Reading the interface of a minibinder with an M23 peptidase domain protein

The target, a Peptidase M23 domain-containing protein from Cytophagales (possibly one domain of it): MSLITTLQSYSSFSPVISADRPFRKLDFTAGNTDLPALDLTDTTAFSDYVFGKMLDNGRYVGVGGYNEHRVIYRRSAHFGDYAAEGRCIHLGVDIWAEAHTPVCNPLPGVVQSIAFNDNFGDYGPTIILRHELDEFVFHTLYGHLTLASLEHIFVGQEIGAGEPFTAIGDYPENGNWPPHLHFQLITELSGYHGDYPGVASLTDRQTYLENCPDPNLILRIGALDFGS

The starting binder, 77 residues long: MTLLEKLHASRSGSDMPGLPELRRFHVEILRKHGVPNIDEGGRRVILTDPRDFEPFRRAVREMVALVEEFQAARRAQ

Here is the predicted structure of the unmutated complex.
Amino acid sequence: MSLITTLQSYSSFSPVISADRPFRKLDFTAGNTDLPALDLTDTTAFSDYVFGKMLDNGRYVGVGGYNEHRVIYRRSAHFGDYAAEGRCIHLGVDIWAEAHTPVCNPLPGVVQSIAFNDNFGDYGPTIILRHELDEFVFHTLYGHLTLASLEHIFVGQEIGAGEPFTAIGDYPENGNWPPHLHFQLITELSGYHGDYPGVASLTDRQTYLENCPDPNLILRIGALDFGS
Amino acid sequence: MTLLEKLHASRSGSDMPGLPELRRFHVEILRKHGVPNIDEGGRRVILTDPRDFEPFRRAVREMVALVEEFQAARRAQ
Repeated sequence: MSLITTLQSYSSFSPVISADRPFRKLDFTAGNTDLPALDLTDTTAFSDYVFGKMLDNGRYVGVGGYNEHRVIYRRSAHFGDYAAEGRCIHLGVDIWAEAHTPVCNPLPGVVQSIAFNDNFGDYGPTIILRHELDEFVFHTLYGHLTLASLEHIFVGQEIGAGEPFTAIGDYPENGNWPPHLHFQLITELSGYHGDYPGVASLTDRQTYLENCPDPNLILRIGALDFGS
Repeated sequence: MTLLEKLHASRSGSDMPGLPELRRFHVEILRKHGVPNIDEGGRRVILTDPRDFEPFRRAVREMVALVEEFQAARRAQ
């Protein structure tokens, strides 16, 4: 039994985000022809585009991005500014919803690390949980959180399944992004604490995808395509 | 002058301070409370040592207050 097949067969995950609206898959690839006309460094304008146009004035919760070759990372030098080696492959799933939307633990876990990654385009407030399921250890990373979440949480804290433990943050403290959760599944942290690459270069894509399985194994959001 | 008063004084025209001004005050608050492991740019704070938790929590409480003031002023525009 592998970690992947164990996650596929597990039926007791709690929702990470409880949506009262349908999910809509968002497209941040070069195929989205709206993006060249936007100043993505203007976070207010970027937020208005996402929530106004892409999400039909908030009628949907936005989702997507695992293994997506995105063009939006050119908004920040944080992701690198060299051509073929710039980071562009998203390693998590983003869930786009209003700031302060509660974020819940999908299965029992322990706070492994906490960080405030306070740079334009970075994660902002970040929490990493450690989980055990059967013989497997893995991690979930939650980025772009409220800064207030870091006030009361601590390393070693046990978080129950379904327990709200953080919330979606707002710009500028969330790394200066439109409100969303970055949710990432990570097998081995390899010495990282409070951080892990959320975006890979084309060169490193395969290596990171092997260590960062599809978060929809846990999220179980029907609007997302697992790929076959 | 409190850090909040400094933040307000750094505004340009009728707008609230930009992200660089707010971030500068976050770094000042972290240093004020003795939070270690701040890189040179204040880019990242990592909490692995239990002795750092309470200083960080005090800093976060003050930073949250500044952010709430910033957001409230932005909404009032």

The site includes the target's Q112–N117 strand, the loop after it, a helical patch around L147–E151 and the loop at D170–E173. A binder strand pairs with the target strand, flanked by the binder's second and third helices. All structures and binding effects here are computed, and none has been checked by experiment.

Each mutant changes the binder and is compared with the parent sequence, the best design so far.

What happens with R23→A and F56→Y?

Prediction: The pair is expected to reduce affinity. Alanine cannot replace R23's hydrogen bonds to target D118 and N119, and binder R43 also loses its backbone bond to D118. Y56 meets target I114 instead of F116 and L150. A loosened loop or a hydroxyl in a greasy patch could be responsible.

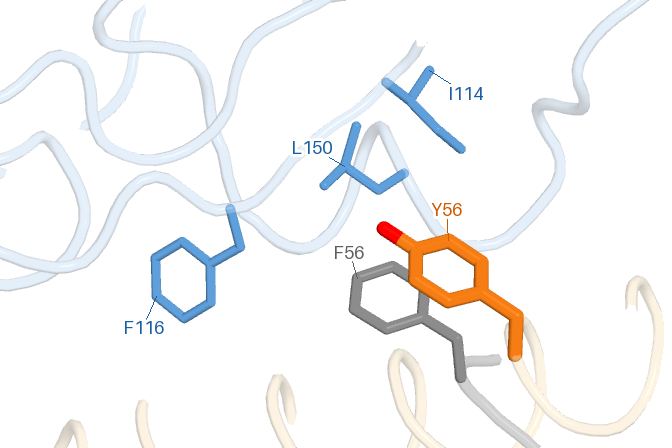
F56→Y near target I114, F116 and L150, with the old side chain gray, the new one orange and target residues blue. Only one of the repeated predictions is pictured each time, with dashes for its possible hydrogen bonds; the discussion ignores those that don't recur across predictions.

How does the binder fare with L47→V, F56→L and V60→A?

Prediction: Affinity is expected to fall sharply, and the mutant cannot be placed reliably. In the parent, strand residue L47 rests on target I114, while F56 and V60 in the third helix together cover target F116, L147, L150 and E151. Shrinking all three probably leaves this largely hydrophobic surface underfilled.

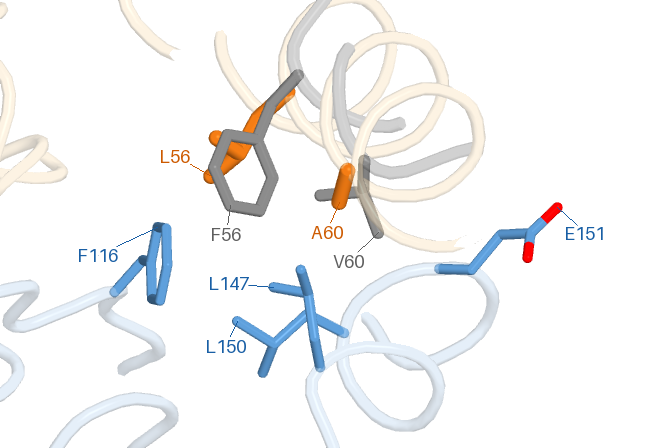
V60→A and F56→L, laid onto the parent's pose, with target F116, L147, L150 and E151.

What follows from L19→S, L47→E and F53→Y?

Prediction: These changes are expected to reduce affinity, with the binding geometry left uncertain. The original residues make nonpolar contacts: L19, in the second helix, with target F120, P172 and N176, L47 with I114, and F53 with V155. Polar replacements may shed water there without gaining a partner.

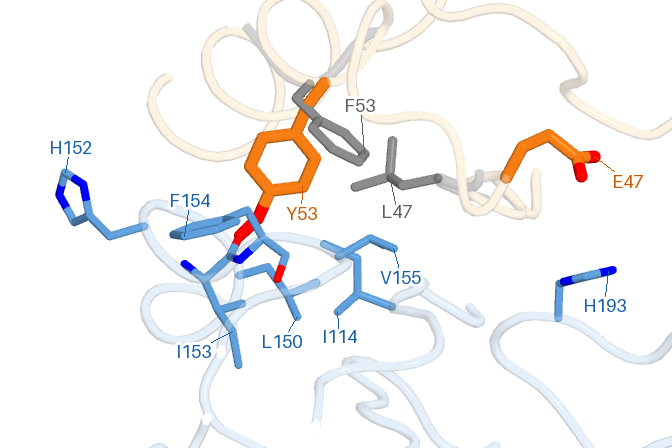
F53→Y and L47→E with target I114, F154 and V155.

What do L19→D, R43→E and V45→R do?

Prediction: Lower affinity is expected, and no dependable arrangement emerges. In the parent, R43 and V45 hydrogen-bond to the backbone of target D118 and F116. Glutamate at 43 might be repelled by D118, arginine loses valine's strong strand preference, and aspartate brings charge to L19's nonpolar contact.

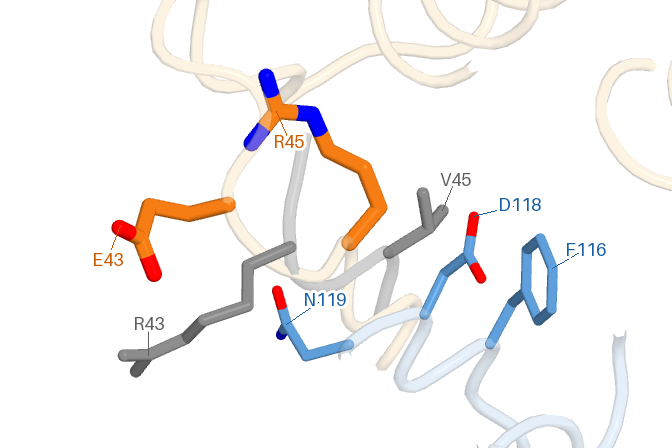
R43→E and V45→R, laid onto the parent's pose, with target F116, D118 and N119.

What is the effect of I46→M and Q71→Y?

Prediction: The mutant is expected to reduce affinity, though its position on the target is doubtful. Strand residue I46 originally leans on target H193, and Q71, late in the third helix, hydrogen-bonds to the backbone of target Y171. Tyrosine may be unable to reproduce that bond, and methionine is a floppier strand residue.

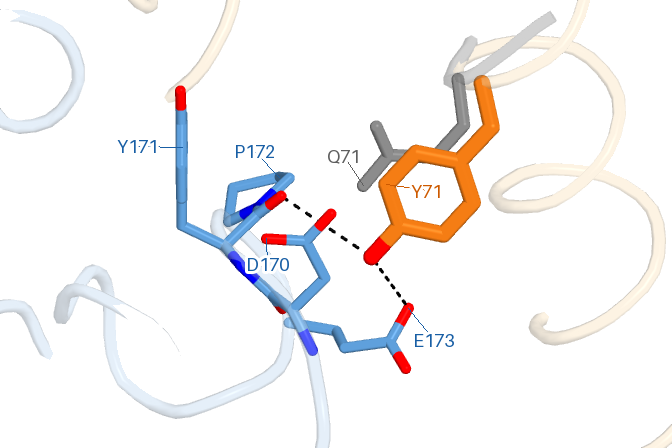
Q71→Y with target D170, Y171, P172 and E173.

What about H26→Q and Q71→L?

Prediction: A large reduction in affinity is expected, without a trustworthy model of the complex. The parent's H26, in the second helix, lies against target F116 and hydrogen-bonds to D118. Glutamine lacks its ring, and leucine's side chain cannot make Q71's bond to target Y171. Either loss could matter.

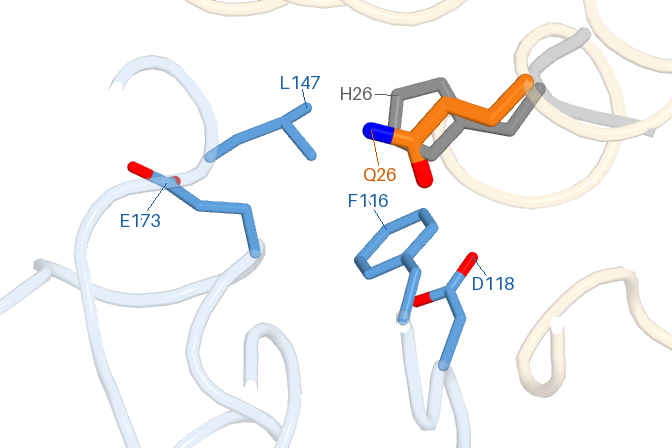
H26→Q, laid onto the parent's pose, with target F116 and D118.

How do V64→A and F70→Y compare with the parent?

Prediction: Together they are expected to enhance affinity, and this mutant becomes the parent sequence. Both lie in the third helix. A64 keeps valine's contact with target A148 but loses L147, while Y70 meets target P172 as phenylalanine did. The contacts do not explain the gain, although alanine's preference for helices may help.

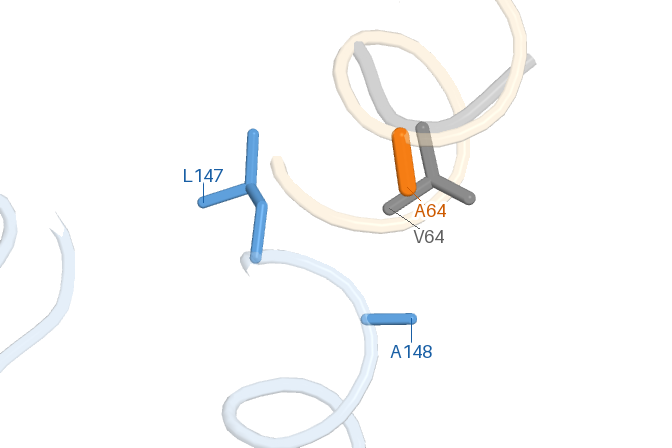
V64→A with target L147 and A148.

What comes of R43→V, F53→L and Y70→W?

Prediction: This set is expected to reduce affinity. V43, in the loop before the strand, keeps the backbone bond to target D118, and W70 still meets target P172. L53 trades target V155 for F154. That trade or the loss of positive charge near D118 could be costly, but the cause is unclear.

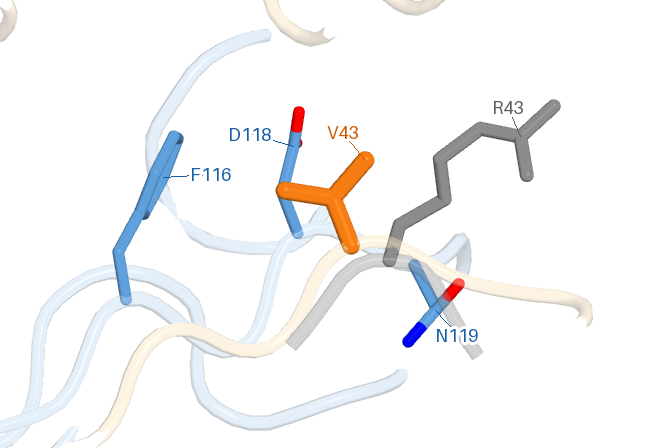
R43→V with target F116, D118 and N119.

How does the binder respond to R61→D and Q71→L?

Prediction: Affinity is expected to drop steeply, and the placement becomes unreliable. R61, in the third helix, forms a salt bridge with target E151, so aspartate would turn attraction into repulsion. Leucine again removes the side-chain amide that bonds to target Y171.

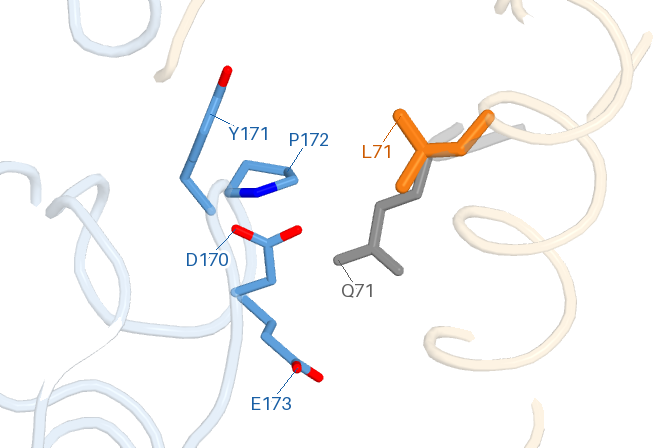
Q71→L, laid onto the parent's pose, with target D170, Y171 and P172.

What happens with F53→A and A64→M?

Prediction: The changes are expected to reduce affinity. A53 loses target V155 and finds no lasting replacement. M64 reaches target L147 as well as A148, but binder V60 slips off target L150. Extra bulk at 64 apparently fails to compensate for the gap at 53, and may itself shift the helix.

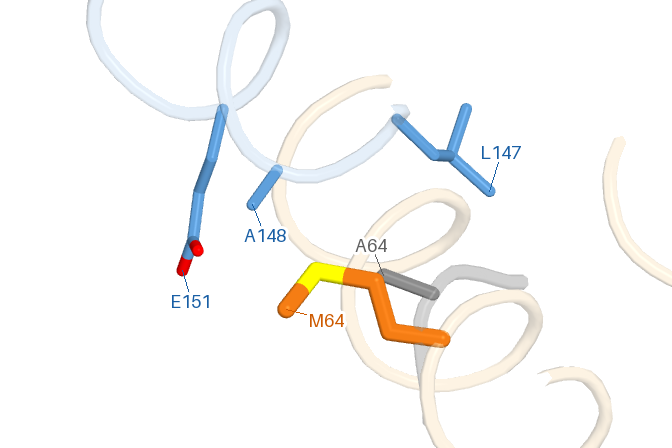
A64→M with target L147, A148 and E151.

What is the result of L19→F, F56→I and R74→Q?

Prediction: Much lower affinity is expected, and how the mutant would sit is unresolved. In the parent, R74 makes a salt bridge with target D170 and hydrogen-bonds to Y171's backbone. Neutral glutamine cannot keep that bridge. Isoleucine may fit target I114 and L150 less well than F56, and a ring at 19 may crowd target P172.

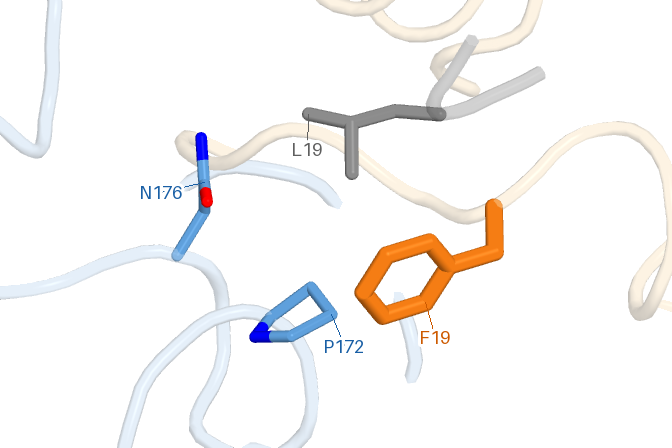
L19→F, laid onto the parent's pose, with target P172 and N176.

How do G42→Q and Y70→L fare?

Prediction: They are expected to reduce affinity. Loop position 42 only grazes the target, at D118 before and N119 after. L70 scarcely reaches target P172, and binder L19 loses it too. Aromatic rings stack well on proline, which may explain the loss, though replacing a flexible glycine could also strain the loop.

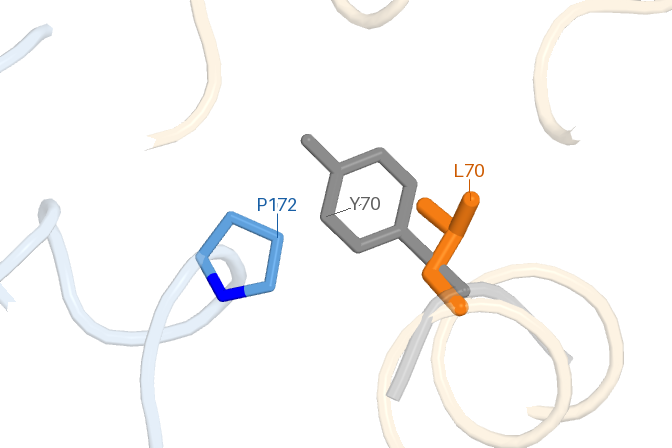
Y70→L with target P172.

What do L7→M and F53→M bring?

Prediction: Enhanced affinity is expected, and both changes enter the parent sequence. Position 7, in the first helix, makes no persistent target contact either way. M53 spreads over target I114, F154 and V155, where phenylalanine met only V155, suggesting that a flexible chain fits better. Binder P50 and M16 gain target V155 and Y171, respectively, while L22 leaves P172 and H26 loses its bond to D118.

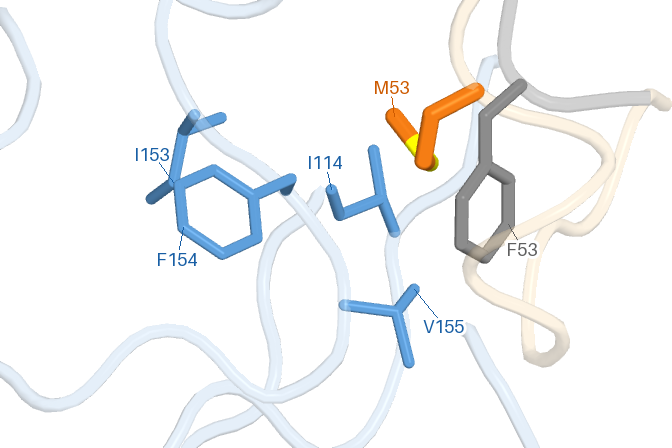
F53→M with target I114, F154 and V155.

What follows from R43→L and M63→I?

Prediction: The pair is expected to reduce affinity greatly. L43 keeps the backbone bond to target D118, and I63, in the third helix, adds target L147 to its F116 contact. Other contacts come and go, with binder L19, M53 and F56 losing target P172, V155 and I114, respectively. These shifts do not readily explain so large a drop; lost charge at 43 may contribute.

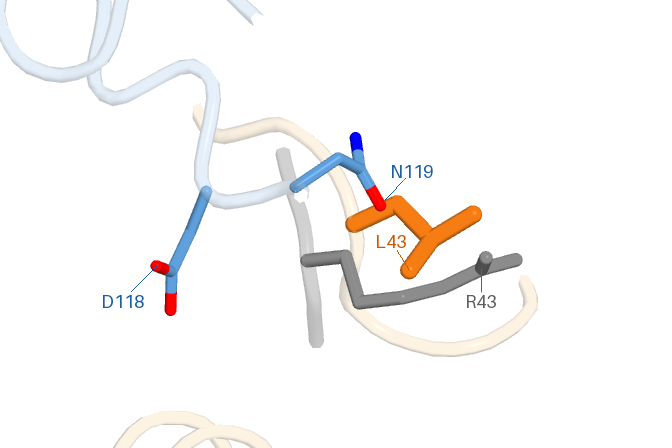
R43→L with target D118 and N119.

What is the effect of R57→V and R61→S?

Prediction: Reduced affinity is expected. Both third-helix positions still touch target E151, but R57's hydrogen bond to its backbone and R61's salt bridge disappear. Binder M53 also loses target V155. New contacts from the second helix seem not to offset these losses.

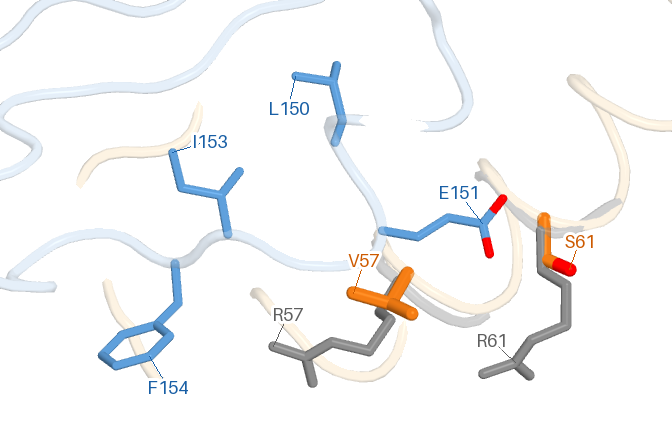
R57→V and R61→S with target L150, E151 and I153.

How does the binder fare with L19→I, F25→R and K32→R?

Prediction: This combination is expected to enhance affinity and becomes the parent sequence. I19 keeps leucine's contact with target P172, and positions 25 and 32 have no lasting target contact before or after. Binder L22 regains P172, and R23 bonds to target D118's backbone. The second helix may sit better, but no single change can be credited.

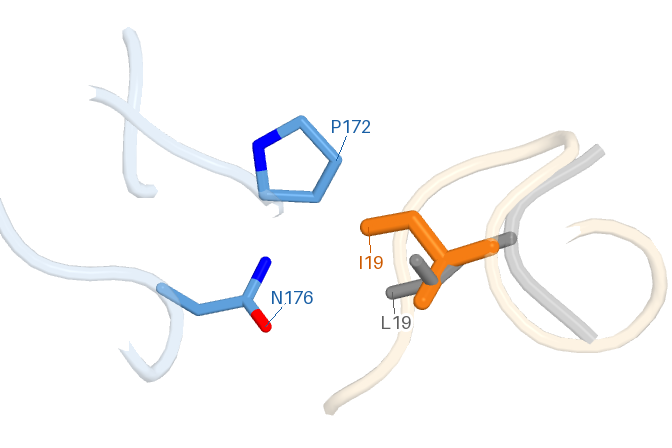
L19→I with target P172 and N176.

What happens with H8→Y, F56→L and R61→K?

Prediction: Affinity is expected to fall substantially. Position 8, in the first helix, has no stable target contact either way. L56 only brushes target I114 and loses L150, while K61 touches target E151 without forming the salt bridge. Binder M53 loses target V155, and M16 picks up target T43. Even conservative replacements may lack the necessary shape or reach.

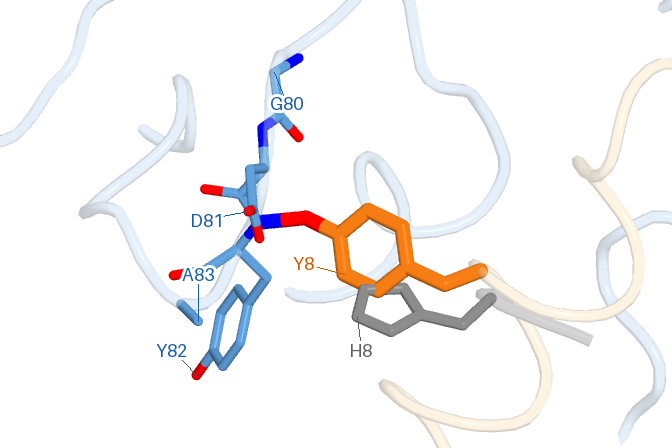
H8→Y with target G80, D81, Y82 and A83.

The best design overall carries L7→M, L19→I, F25→R, K32→R, F53→M, V64→A and F70→Y. Its interface is modelled with confidence, and it is expected to have much higher affinity than the starting binder.

Its sequence: MTLLEKMHASRSGSDMPGIPELRRRHVEILRRHGVPNIDEGGRRVILTDPRDMEPFRRAVREMAALVEEYQAARRAQ

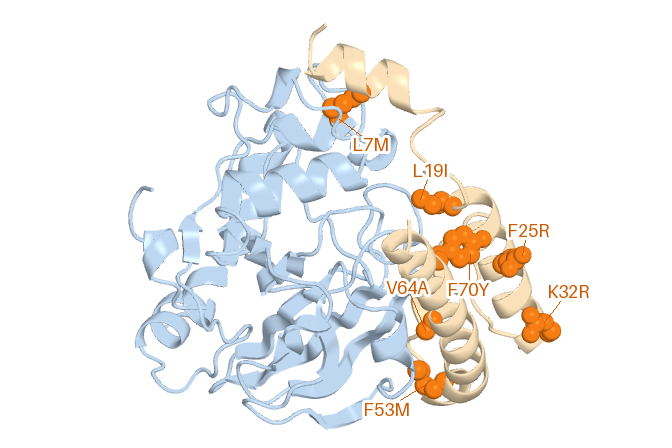
The final complex, with the target pale blue, the binder pale orange and side chains that differ from the start as orange spheres.

What does this target want from a binder? Because changes always come in groups, each positional preference is an inference. The predictions favor a strand in which binder R43, V45 and L47 bond to the backbone of target D118, F116 and I114. Beside it, they favor well-filled hydrophobic contacts: flexible M53 across target I114, F154 and V155, aromatic F56 against I114 and L150, and V60 and M63 around L147, with small A64 next to A148.

Near target P172, the predictions favor a medium aliphatic residue at binder position 19 and tyrosine at 70, although Y70 is not among the final model's contacts. Around the edges, they favor arginines facing the target's acids, with binder R61 at E151, R74 at D170 and R44, never varied, at D122 and D195. Binder Q71 supplies an amide for target Y171's backbone.

The predictions argue against shrinking the hydrophobic residues at 53, 56 and 60, putting polar or charged groups at 19 and 47, and replacing Q71 or the arginines at 43 and 61.